Scientist: The target is acetolactate synthase from Thalassospira: MTDHAFAASTQDAHTPKSVYCFSVHAAAEPDVMPRVLELFAKRNLVPASWHSIVADGLRGYEELQIDIQVQQLETKVAEHIARCLRQIIHVNTVLTSEKGYSNSALSA

The starting antibody Fv is: VH: EVQLVQSGAEVKKPGSSVKVSCKASGYTFNKYNLSWVRQAPGQGLEWMGEIVIADGKAYYAQKFQGRVTITADESTSTAYMELSSLRSEDTAVYYCARTMYKLRTFAYWGQGTLVTVSS VL: NFMLTQPHSVSESPGKTVTISCTRSSGSTGIYDVQWYQQRPGSAPTTVIYRNDKRMSGVPDRFSGSIDSSSNSASLTISGLKTEDEADYYCQSVDLPDLNFVFGGGTKLTVL

Co-folded model of the target and the binder:
């Protein structure tokens, strides 16, 4: 994935970037979280937040739920990350959501 | 003290249906899921489906979709499995089994119900 | 979608150690959340190992379970083999994402 150039001019269009949430539902196995973290580390990304719990999943069965927020992502990059997350061993489901435009207008 | 007591053996003709009961005692019935597992003579264990007692929803193995119905009656703490359009290959011992709390482990098993399908 | 493959039979002498394998068929999903059940002739199964390596209450510590991700397999190991261990053993896991329970074909353990 090529990076988009940041335009400082008020006349230039920006590729929109947002905070993306990744909700990862996985088997409660010890190797899952290291593998998820490695995926972000490889991309030189530091999750802005990370919360994991072992809680009720589908049909009441226990699962590992990891909620991750990453700032300043383009939609295409977030979708690519989600696809990579779904390939991790023991990951069942990855849901994504966008919290909003992190900078839709130029800052004052 | 957890017990799963199943109904007695049945002999059925091909094309008919059978309904096996599983009466639970010694625990809070709607706190756990309950599965049905069958075993043909000399063969291995085969999962048929489960019911989430708390919401009454059943889920089935693809092989049995359309032929099996799993239900439960909370007032009697009894689960049921009905298998329709019986064939000779449905001859098996049918077990009910309860999971451990929130885990995919069958911790308790009924004694089994032999269903014989003969022409 | 997947299968769990076990050897049809294994045998060993009293006092020795036996290992029963359980291999998940090919695919990107690894083997996980493995249970082991013991079934004596004419009886319902009983749980021996759950969640890969945890012993059910009352199961002797000579029974142990393990996972090997590199071979996509689980193992049940019985040390100090006793004649009372003679039984059929089944592994079981789940089929993600549908959460269908899948049993292995079973292994007949003979103690000679």
């Amino acid at each position: 994935m090529t990076d988009h150039a940041f335009a400082a001019s008020t006349q230039d269009a920006h590729t929109p970037k947002s905070v993306y949430c990744f909700s990862v539902h996985a088997a409660a196995e010890p190797d899952v979280m290291p593998r998820v973290l490695e995926l972000f580390a490889k991309r030189n990304l530091v999750p802005a937040s990370w919360h994991s719990i072992v809680a009720d999943g589908l049909r009441g069965y226990e699962e590992l739920q990891i909620d991750i927020q990453v700032q300043q992502l383009e939609t295409k990059v977030a979708e690519h990350i989600a696809r990579c997350l779904r390939q991790i061993i023991h990951v069942n489901t990855v849901l994504t959501s966008e919290k909003g435009y992190s900078n839709s207008a130029l800052s004052a | 003290e957890v017990q799963l007591v199943q109904s007695g053996a049945e002999v059925k003709k091909p094309g008919s249906s059978v309904k096996v009961s599983c009466k639970a005692s010694g625990y809070t019935f709607n706190k756990y899921n309950l599965s049905w597992v069958r075993q043909a003579p000399g063969q291995g264990l085969e999962w048929m489906g489960e019911i989430v007692i708390a919401d009454g929803k059943a889920y089935y193995a693809q092989k049995f979709q359309g032929r099996v119905t799993i239900t439960a009656d909370e007032s009697t703490s009894t689960a049921y499995m009905e298998l329709s359009s019986l064939r000779s290959e449905d001859t098996a011992v049918y077990y009910c089994a309860r999971t451990m709390y929130k885990l995919r482990t069958f911790a308790y098993w009924g004694q089994g119900t032999l269903v014989t399908v003969s022409s | 979608n997947f299968m769990l493959t076990q050897p049809h039979s294994v045998s060993e002498s009293p006092g020795k150690t036996v290992t029963i394998s359980c291999t998940r068929s090919s695919g990107s999903t690894g083997i996980y959340d493995v249970q082991w059940y013991q079934q004596r002739p004419g009886s319902a199964p009983t749980t021996v190992i759950y969640r890969n390596d945890k012993r059910m209450s009352g199961v002797p510590d000579r029974f142990s379970g393990s996972i090997d991700s590199s071979s996509n397999s689980a193992s049940l190991t019985i040390s100090g083999l006793k004649t009372e261990d003679e039984a059929d053993y089944y592994c079981q896991s789940v089929d993600l994402p549908d959460l269908n329970f899948v049993f292995g074909g079973g292994t007949k353990l003979t103690v000679l």

All the structures and effects we discuss are computed predictions of the interface, not measurements.

The first variant is H:E50R, numbering sequentially along each chain, with H: for heavy, L: for light and no prefix for the target. In CDR-H2, H:E50 forms a salt bridge with R59, and it lies against Y61 and hydrogen-bonds to it. What does arginine do?

Colleague: It scores below the starting design, which remains the parent. The prediction cannot place this variant reliably, but a positive charge facing R59 would plausibly turn attraction into repulsion.

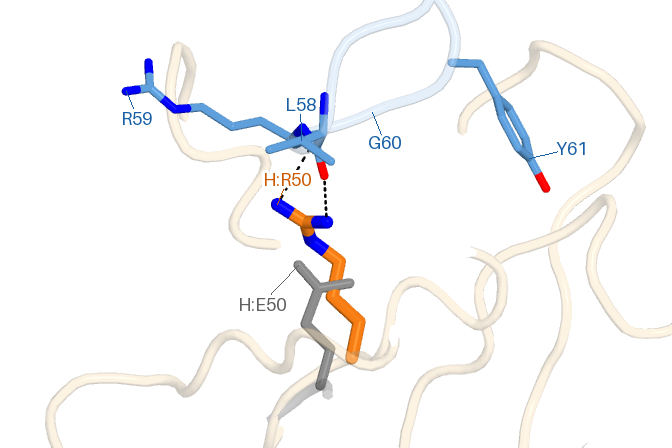
H:E50R is shown beside L58, R59, G60 and Y61, with the old side chain gray, the new one orange and target residues blue. Dashes in these pictures mark polar contacts in a single prediction; the discussion ignores those that don't recur across predictions.

Scientist: What about H:E50Y, putting tyrosine in place of that link to R59 and Y61?

Colleague: Predicted affinity falls, and the parent stays. The binding geometry is uncertain. Tyrosine can hydrogen-bond, but it is bulky and has no charge to pair with R59.

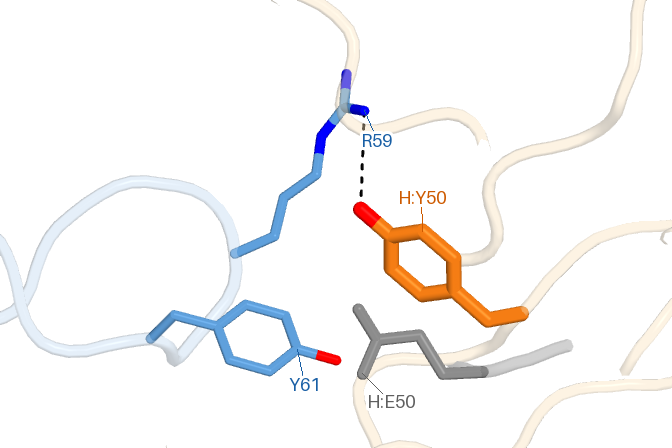
H:E50Y is shown with target residues R59 and Y61.

Scientist: And H:E50A, a small side chain by the same two residues?

Colleague: That is predicted to be deleterious too, with no dependable pose. Alanine is unlikely to crowd anything, so losing the carboxylate seems a better explanation than excess size.

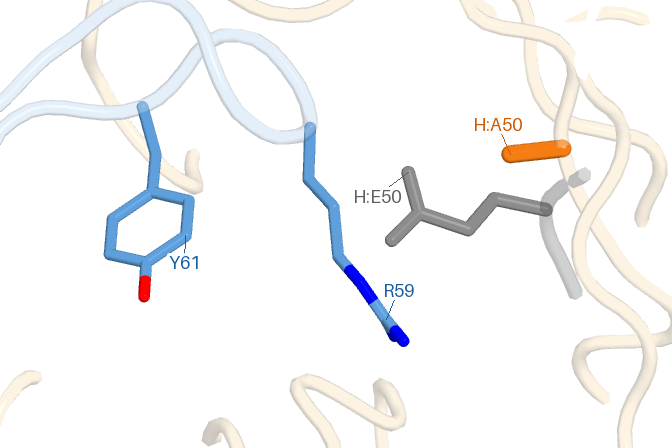
H:E50A is shown with target residues R59 and Y61.

Scientist: H:E50T offers R59 and Y61 a hydroxyl instead of the carboxylate. How does it fare?

Colleague: It scores below the parent, and its placement is also unresolved, so H:E50 stays. All four replacements remove the negative charge, which suggests that this site favors an acid able to reach R59 and Y61.

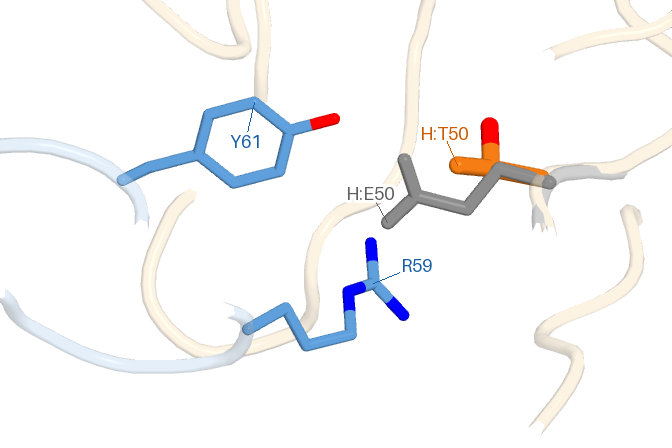
H:E50T is laid onto the parent's pose beside target residues R59 and Y61.

Scientist: In CDR-L1, L:Y32 rests against A27, E29 and H90. What happens with L:Y32K?

Colleague: Predicted affinity rises sharply, and this variant becomes the parent. The pose shifts, with L:K32 hydrogen-bonding to the backbone of R86 and V91 and lying against V91 and N92. L:R51 trades its salt bridge with E62 for one with E29 and now touches A27. L:N52 gains a hydrogen bond to the I89 backbone, while H:L103 loses contact with E62.

Lysine probably suits this spot because a target helix ends here, and helix ends of this kind expose carbonyl oxygens that welcome a positive hydrogen-bond donor. The rearranged contacts around it may also contribute.

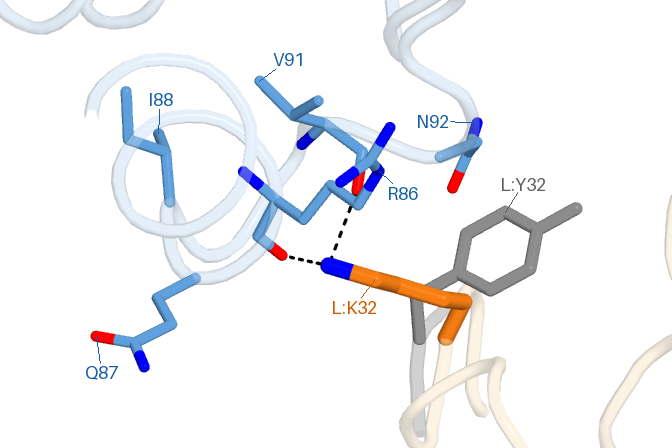
L:Y32K is shown with target residues R86, Q87, I88, V91 and N92, with the old binder laid onto the new pose.

Scientist: H:N33, in CDR-H1, hydrogen-bonds to the R59 backbone and to Y61, and also sits against Y61. How does H:N33I compare with the new parent?

Colleague: It scores far below it and is dropped. No trustworthy pose emerges, but an isoleucine side chain cannot make those hydrogen bonds, which is the likely cost.

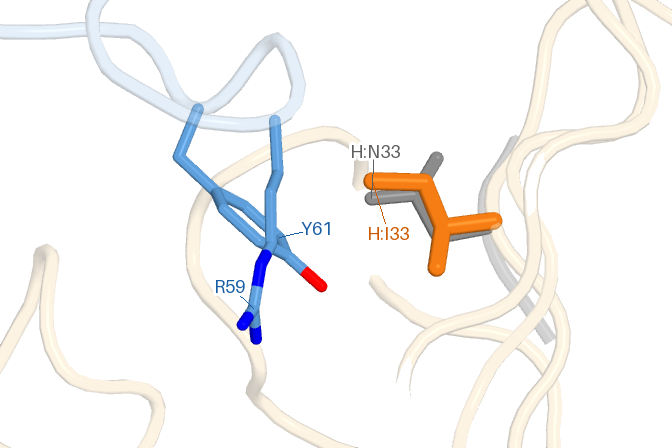
H:N33I is laid onto the parent's pose beside target residues R59 and Y61.

Scientist: In CDR-H3, H:R104 leans on Y61. What does H:R104Y do?

Colleague: It is predicted to be neutral, so the parent is unchanged. Tyrosine also contacts Y61. Elsewhere, L:K32 gains a hydrogen bond to the I88 backbone, while L:N52 lets go of I89 and L:K54 stops resting against E29. The arginine's charge appears dispensable.

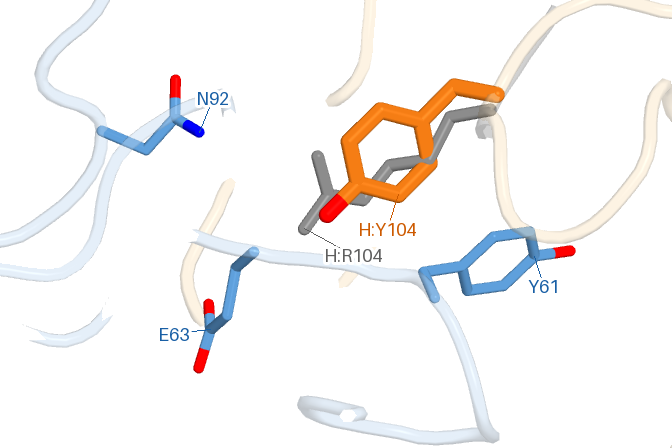
H:R104Y is shown with target residues Y61, E63 and N92.

Scientist: In the same loop, H:K102 lies against D56 and E62, with a salt bridge to D56 and a backbone-to-backbone hydrogen bond with E62. What about H:K102W?

Colleague: Predicted affinity falls steeply, and lysine stays. The variant's pose is too uncertain to read contacts from. Tryptophan gives up the charge pairing with D56, and its bulk might also disturb the backbone bond.

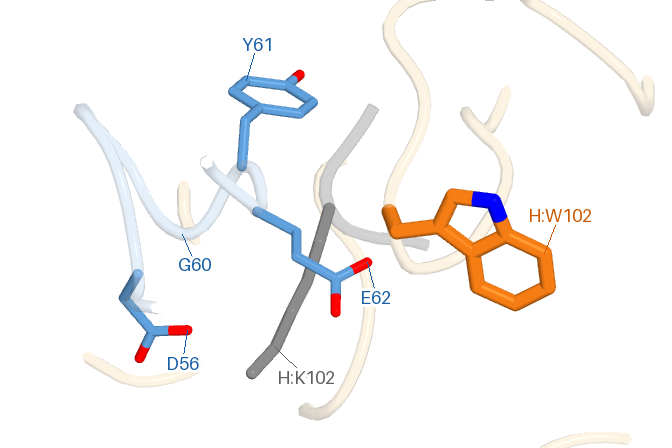
H:K102W is shown with target residues D56, G60, Y61 and E62.

Scientist: L:L96, in CDR-L3, touches N92. What is the effect of L:L96Q?

Colleague: The variant scores about level with the parent and is not kept. Glutamine hydrogen-bonds to T93 in place of the N92 contact, and L:N52 no longer rests against I89. It looks like an even trade.

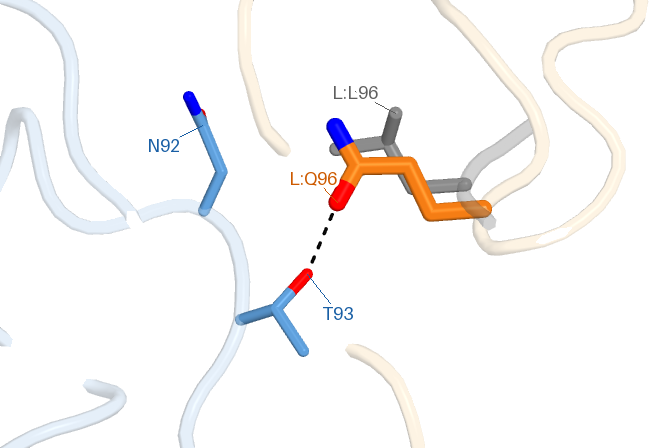
L:L96Q is shown with target residues N92 and T93.

Scientist: Back at H:N33, with its hydrogen bonds to Y61 and the R59 backbone, how does H:N33V do?

Colleague: It is predicted to be strongly deleterious and cannot be placed with confidence, so asparagine stays. Valine is smaller than isoleucine, yet both fare badly, pointing to the missing amide. Both also branch close to the backbone, so shape could matter as well.

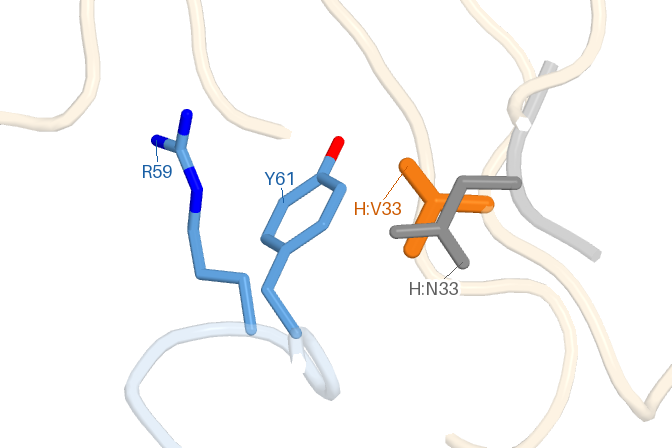
H:N33V is shown with target residues R59 and Y61.

Scientist: H:R104P puts proline where arginine leans on Y61. What follows?

Colleague: It scores above the parent and is carried forward with L:K32. Proline keeps the Y61 contact, and L:D33 gains a hydrogen bond to H90. Meanwhile, L:K32 loses its bond to the R86 backbone and its packing against V91, and L:N52 loses its bond to the I89 backbone. Those changes do not readily explain the gain. Since arginine, tyrosine and proline all touch Y61, proline may help by restricting CDR-H3 to a suitable shape.

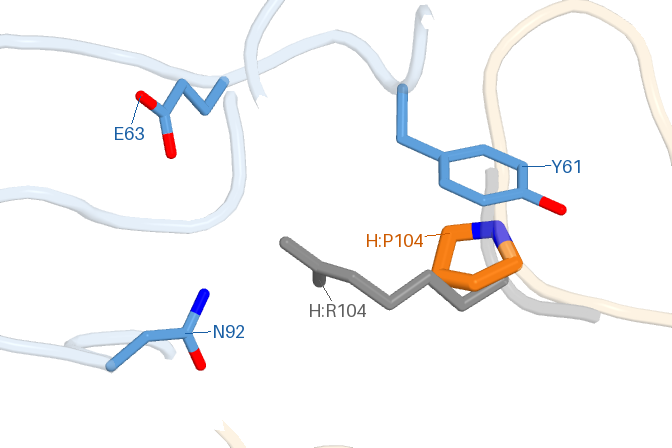
H:R104P is shown with target residues Y61, E63 and N92.

Scientist: On that parent, L:L96 still touches N92. What does L:L96F give?

Colleague: The replacement is predicted to be beneficial and joins the parent. Phenylalanine lies against N92, while L:K32 gives up its own N92 contact and gains hydrogen bonds to the backbone of R86 and I88. The flat ring may cover N92 better than leucine and let the lysine settle at the helix end.

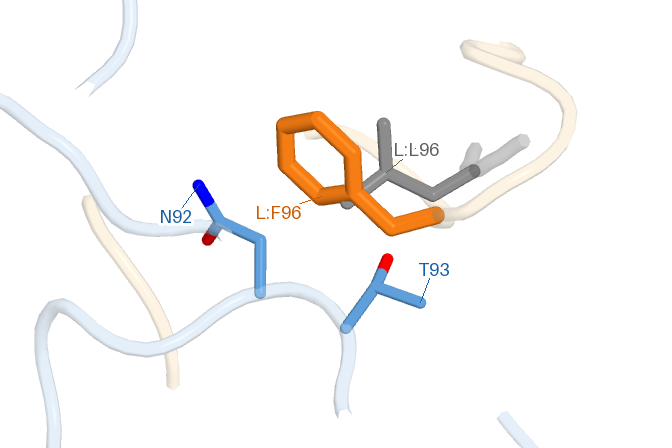
L:L96F is shown with target residues N92 and T93.

Scientist: Also in CDR-L3, L:L99 contacts L58, R59 and Y61, and its backbone hydrogen-bonds to R59. What about L:L99F?

Colleague: Predicted affinity hardly moves, so leucine stays. Phenylalanine touches the same residues and keeps the backbone bond. Apparently the larger side chain fits but adds little.

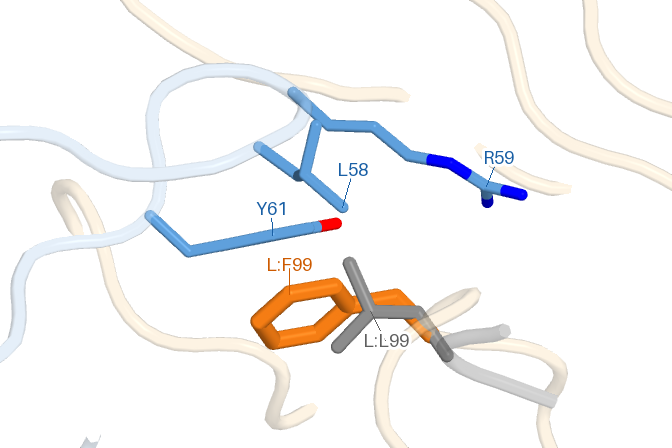
L:L99F is shown with target residues L58, R59 and Y61.

Scientist: L:F96Y adds a hydroxyl to the ring lying against N92. How does that compare?

Colleague: It scores about the same, and the parent keeps phenylalanine. Tyrosine preserves the N92 contact, though the L:D98 backbone loses a hydrogen bond to R59. The ring, shared by both residues and absent from leucine and glutamine, seems to be the useful feature.

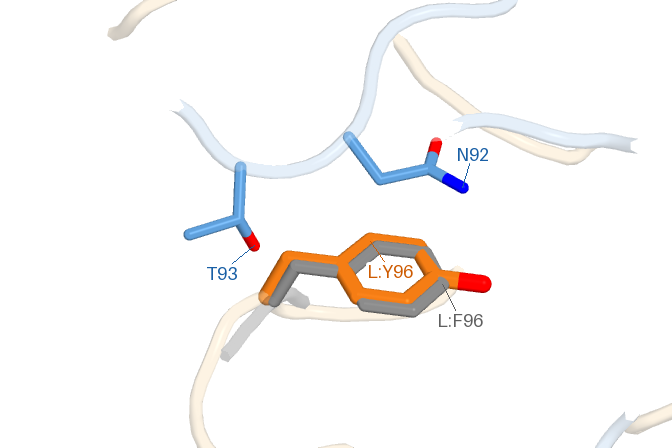
L:F96Y is shown with target residues N92 and T93.

Scientist: In CDR-H2, H:V52 sits against R59. What happens with H:V52Y?

Colleague: That is predicted to be neutral and is not carried forward. Tyrosine reaches G60 as well as R59, and L:R51 picks up a contact with H90. The added contacts may be too superficial to matter.

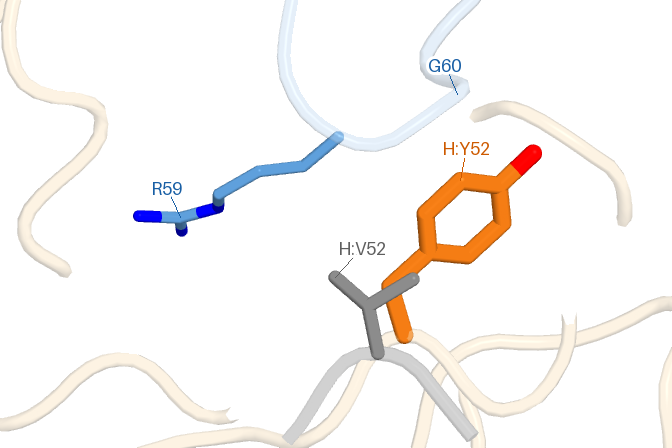
H:V52Y is shown with target residues R59 and G60.

Scientist: L:P97, in CDR-L3, only grazes L58 and T93. What does L:P97G do?

Colleague: Predicted affinity is essentially unchanged, and proline stays. Glycine makes no consistent contact with the target, suggesting that neither this proline's light touch nor its stiffness contributes much.

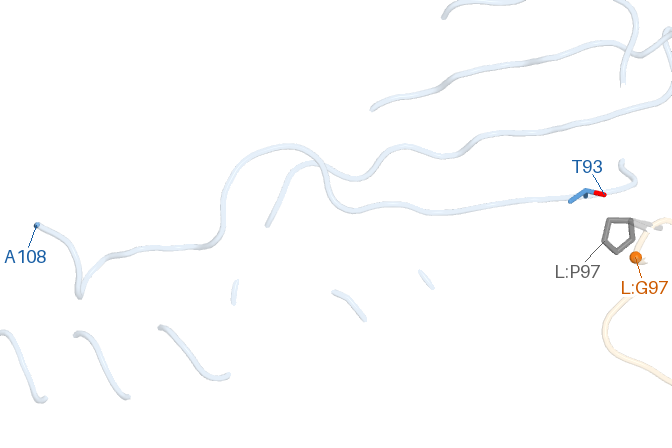
L:P97G is shown with target residues T93 and A108.

Scientist: H:T99, in CDR-H3, rests against Y61. How does H:T99N fare?

Colleague: It scores on a par with the parent, which keeps threonine. Asparagine hydrogen-bonds to Y61, while the L:S28 backbone loses its bond to Q87. The gains and losses may simply cancel.

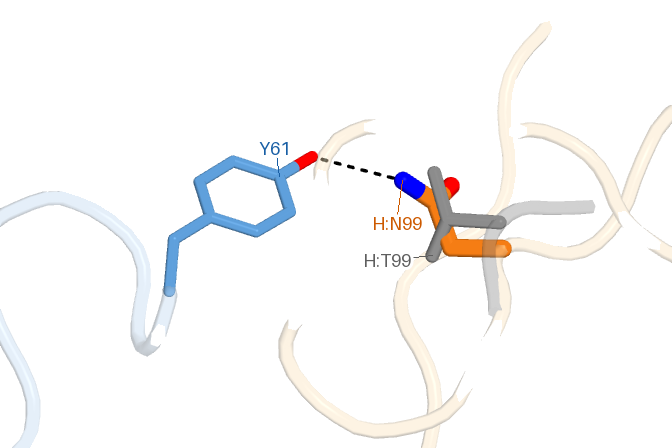
H:T99N is shown with target residue Y61.

Scientist: Which design comes out best overall?

Colleague: The one carrying L:Y32K, H:R104P and L:L96F. It scores far above the start, and its interface is predicted with confidence. Its sequence is: VH: EVQLVQSGAEVKKPGSSVKVSCKASGYTFNKYNLSWVRQAPGQGLEWMGEIVIADGKAYYAQKFQGRVTITADESTSTAYMELSSLRSEDTAVYYCARTMYKLPTFAYWGQGTLVTVSS VL: NFMLTQPHSVSESPGKTVTISCTRSSGSTGIKDVQWYQQRPGSAPTTVIYRNDKRMSGVPDRFSGSIDSSSNSASLTISGLKTEDEADYYCQSVDFPDLNFVFGGGTKLTVL

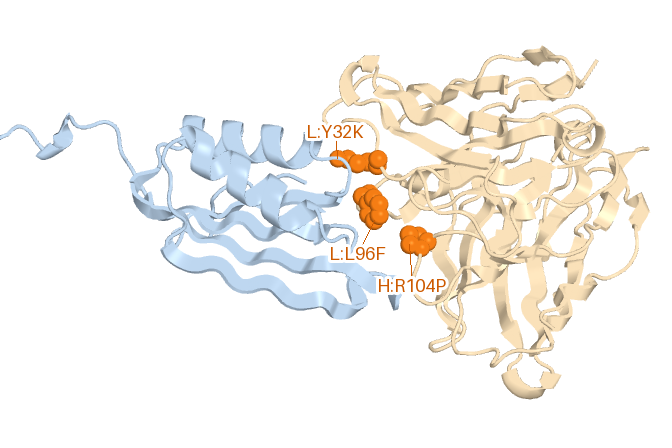
The whole final complex is shown with the target pale blue, the binder pale orange and the side chains that differ from the start as orange spheres.

Scientist: So what does this target want from a binder?

Colleague: Along the stretch from D56 to E62, the predictions favor matched polar partners: an acid at H:50 for R59 and Y61, an amide at H:33 for Y61 and the R59 backbone, and a positive side chain at H:102 for D56. At the second patch, they favor lysine at L:32 for the backbone of R86, I88 and V91, and an aromatic ring at L:96 against N92. Nearby, L:R51 and L:K54 form modelled salt bridges with E29, though no variant tests them. Against Y61, proline is preferred at H:104, possibly for its rigidity.

H:52, H:99, L:97 and L:99 each tolerate the one alternative tried, without predicted gain. What the predictions argue against is removing the charge at H:50, putting a branched hydrophobic residue at H:33, or trading H:K102 for a bulky aromatic.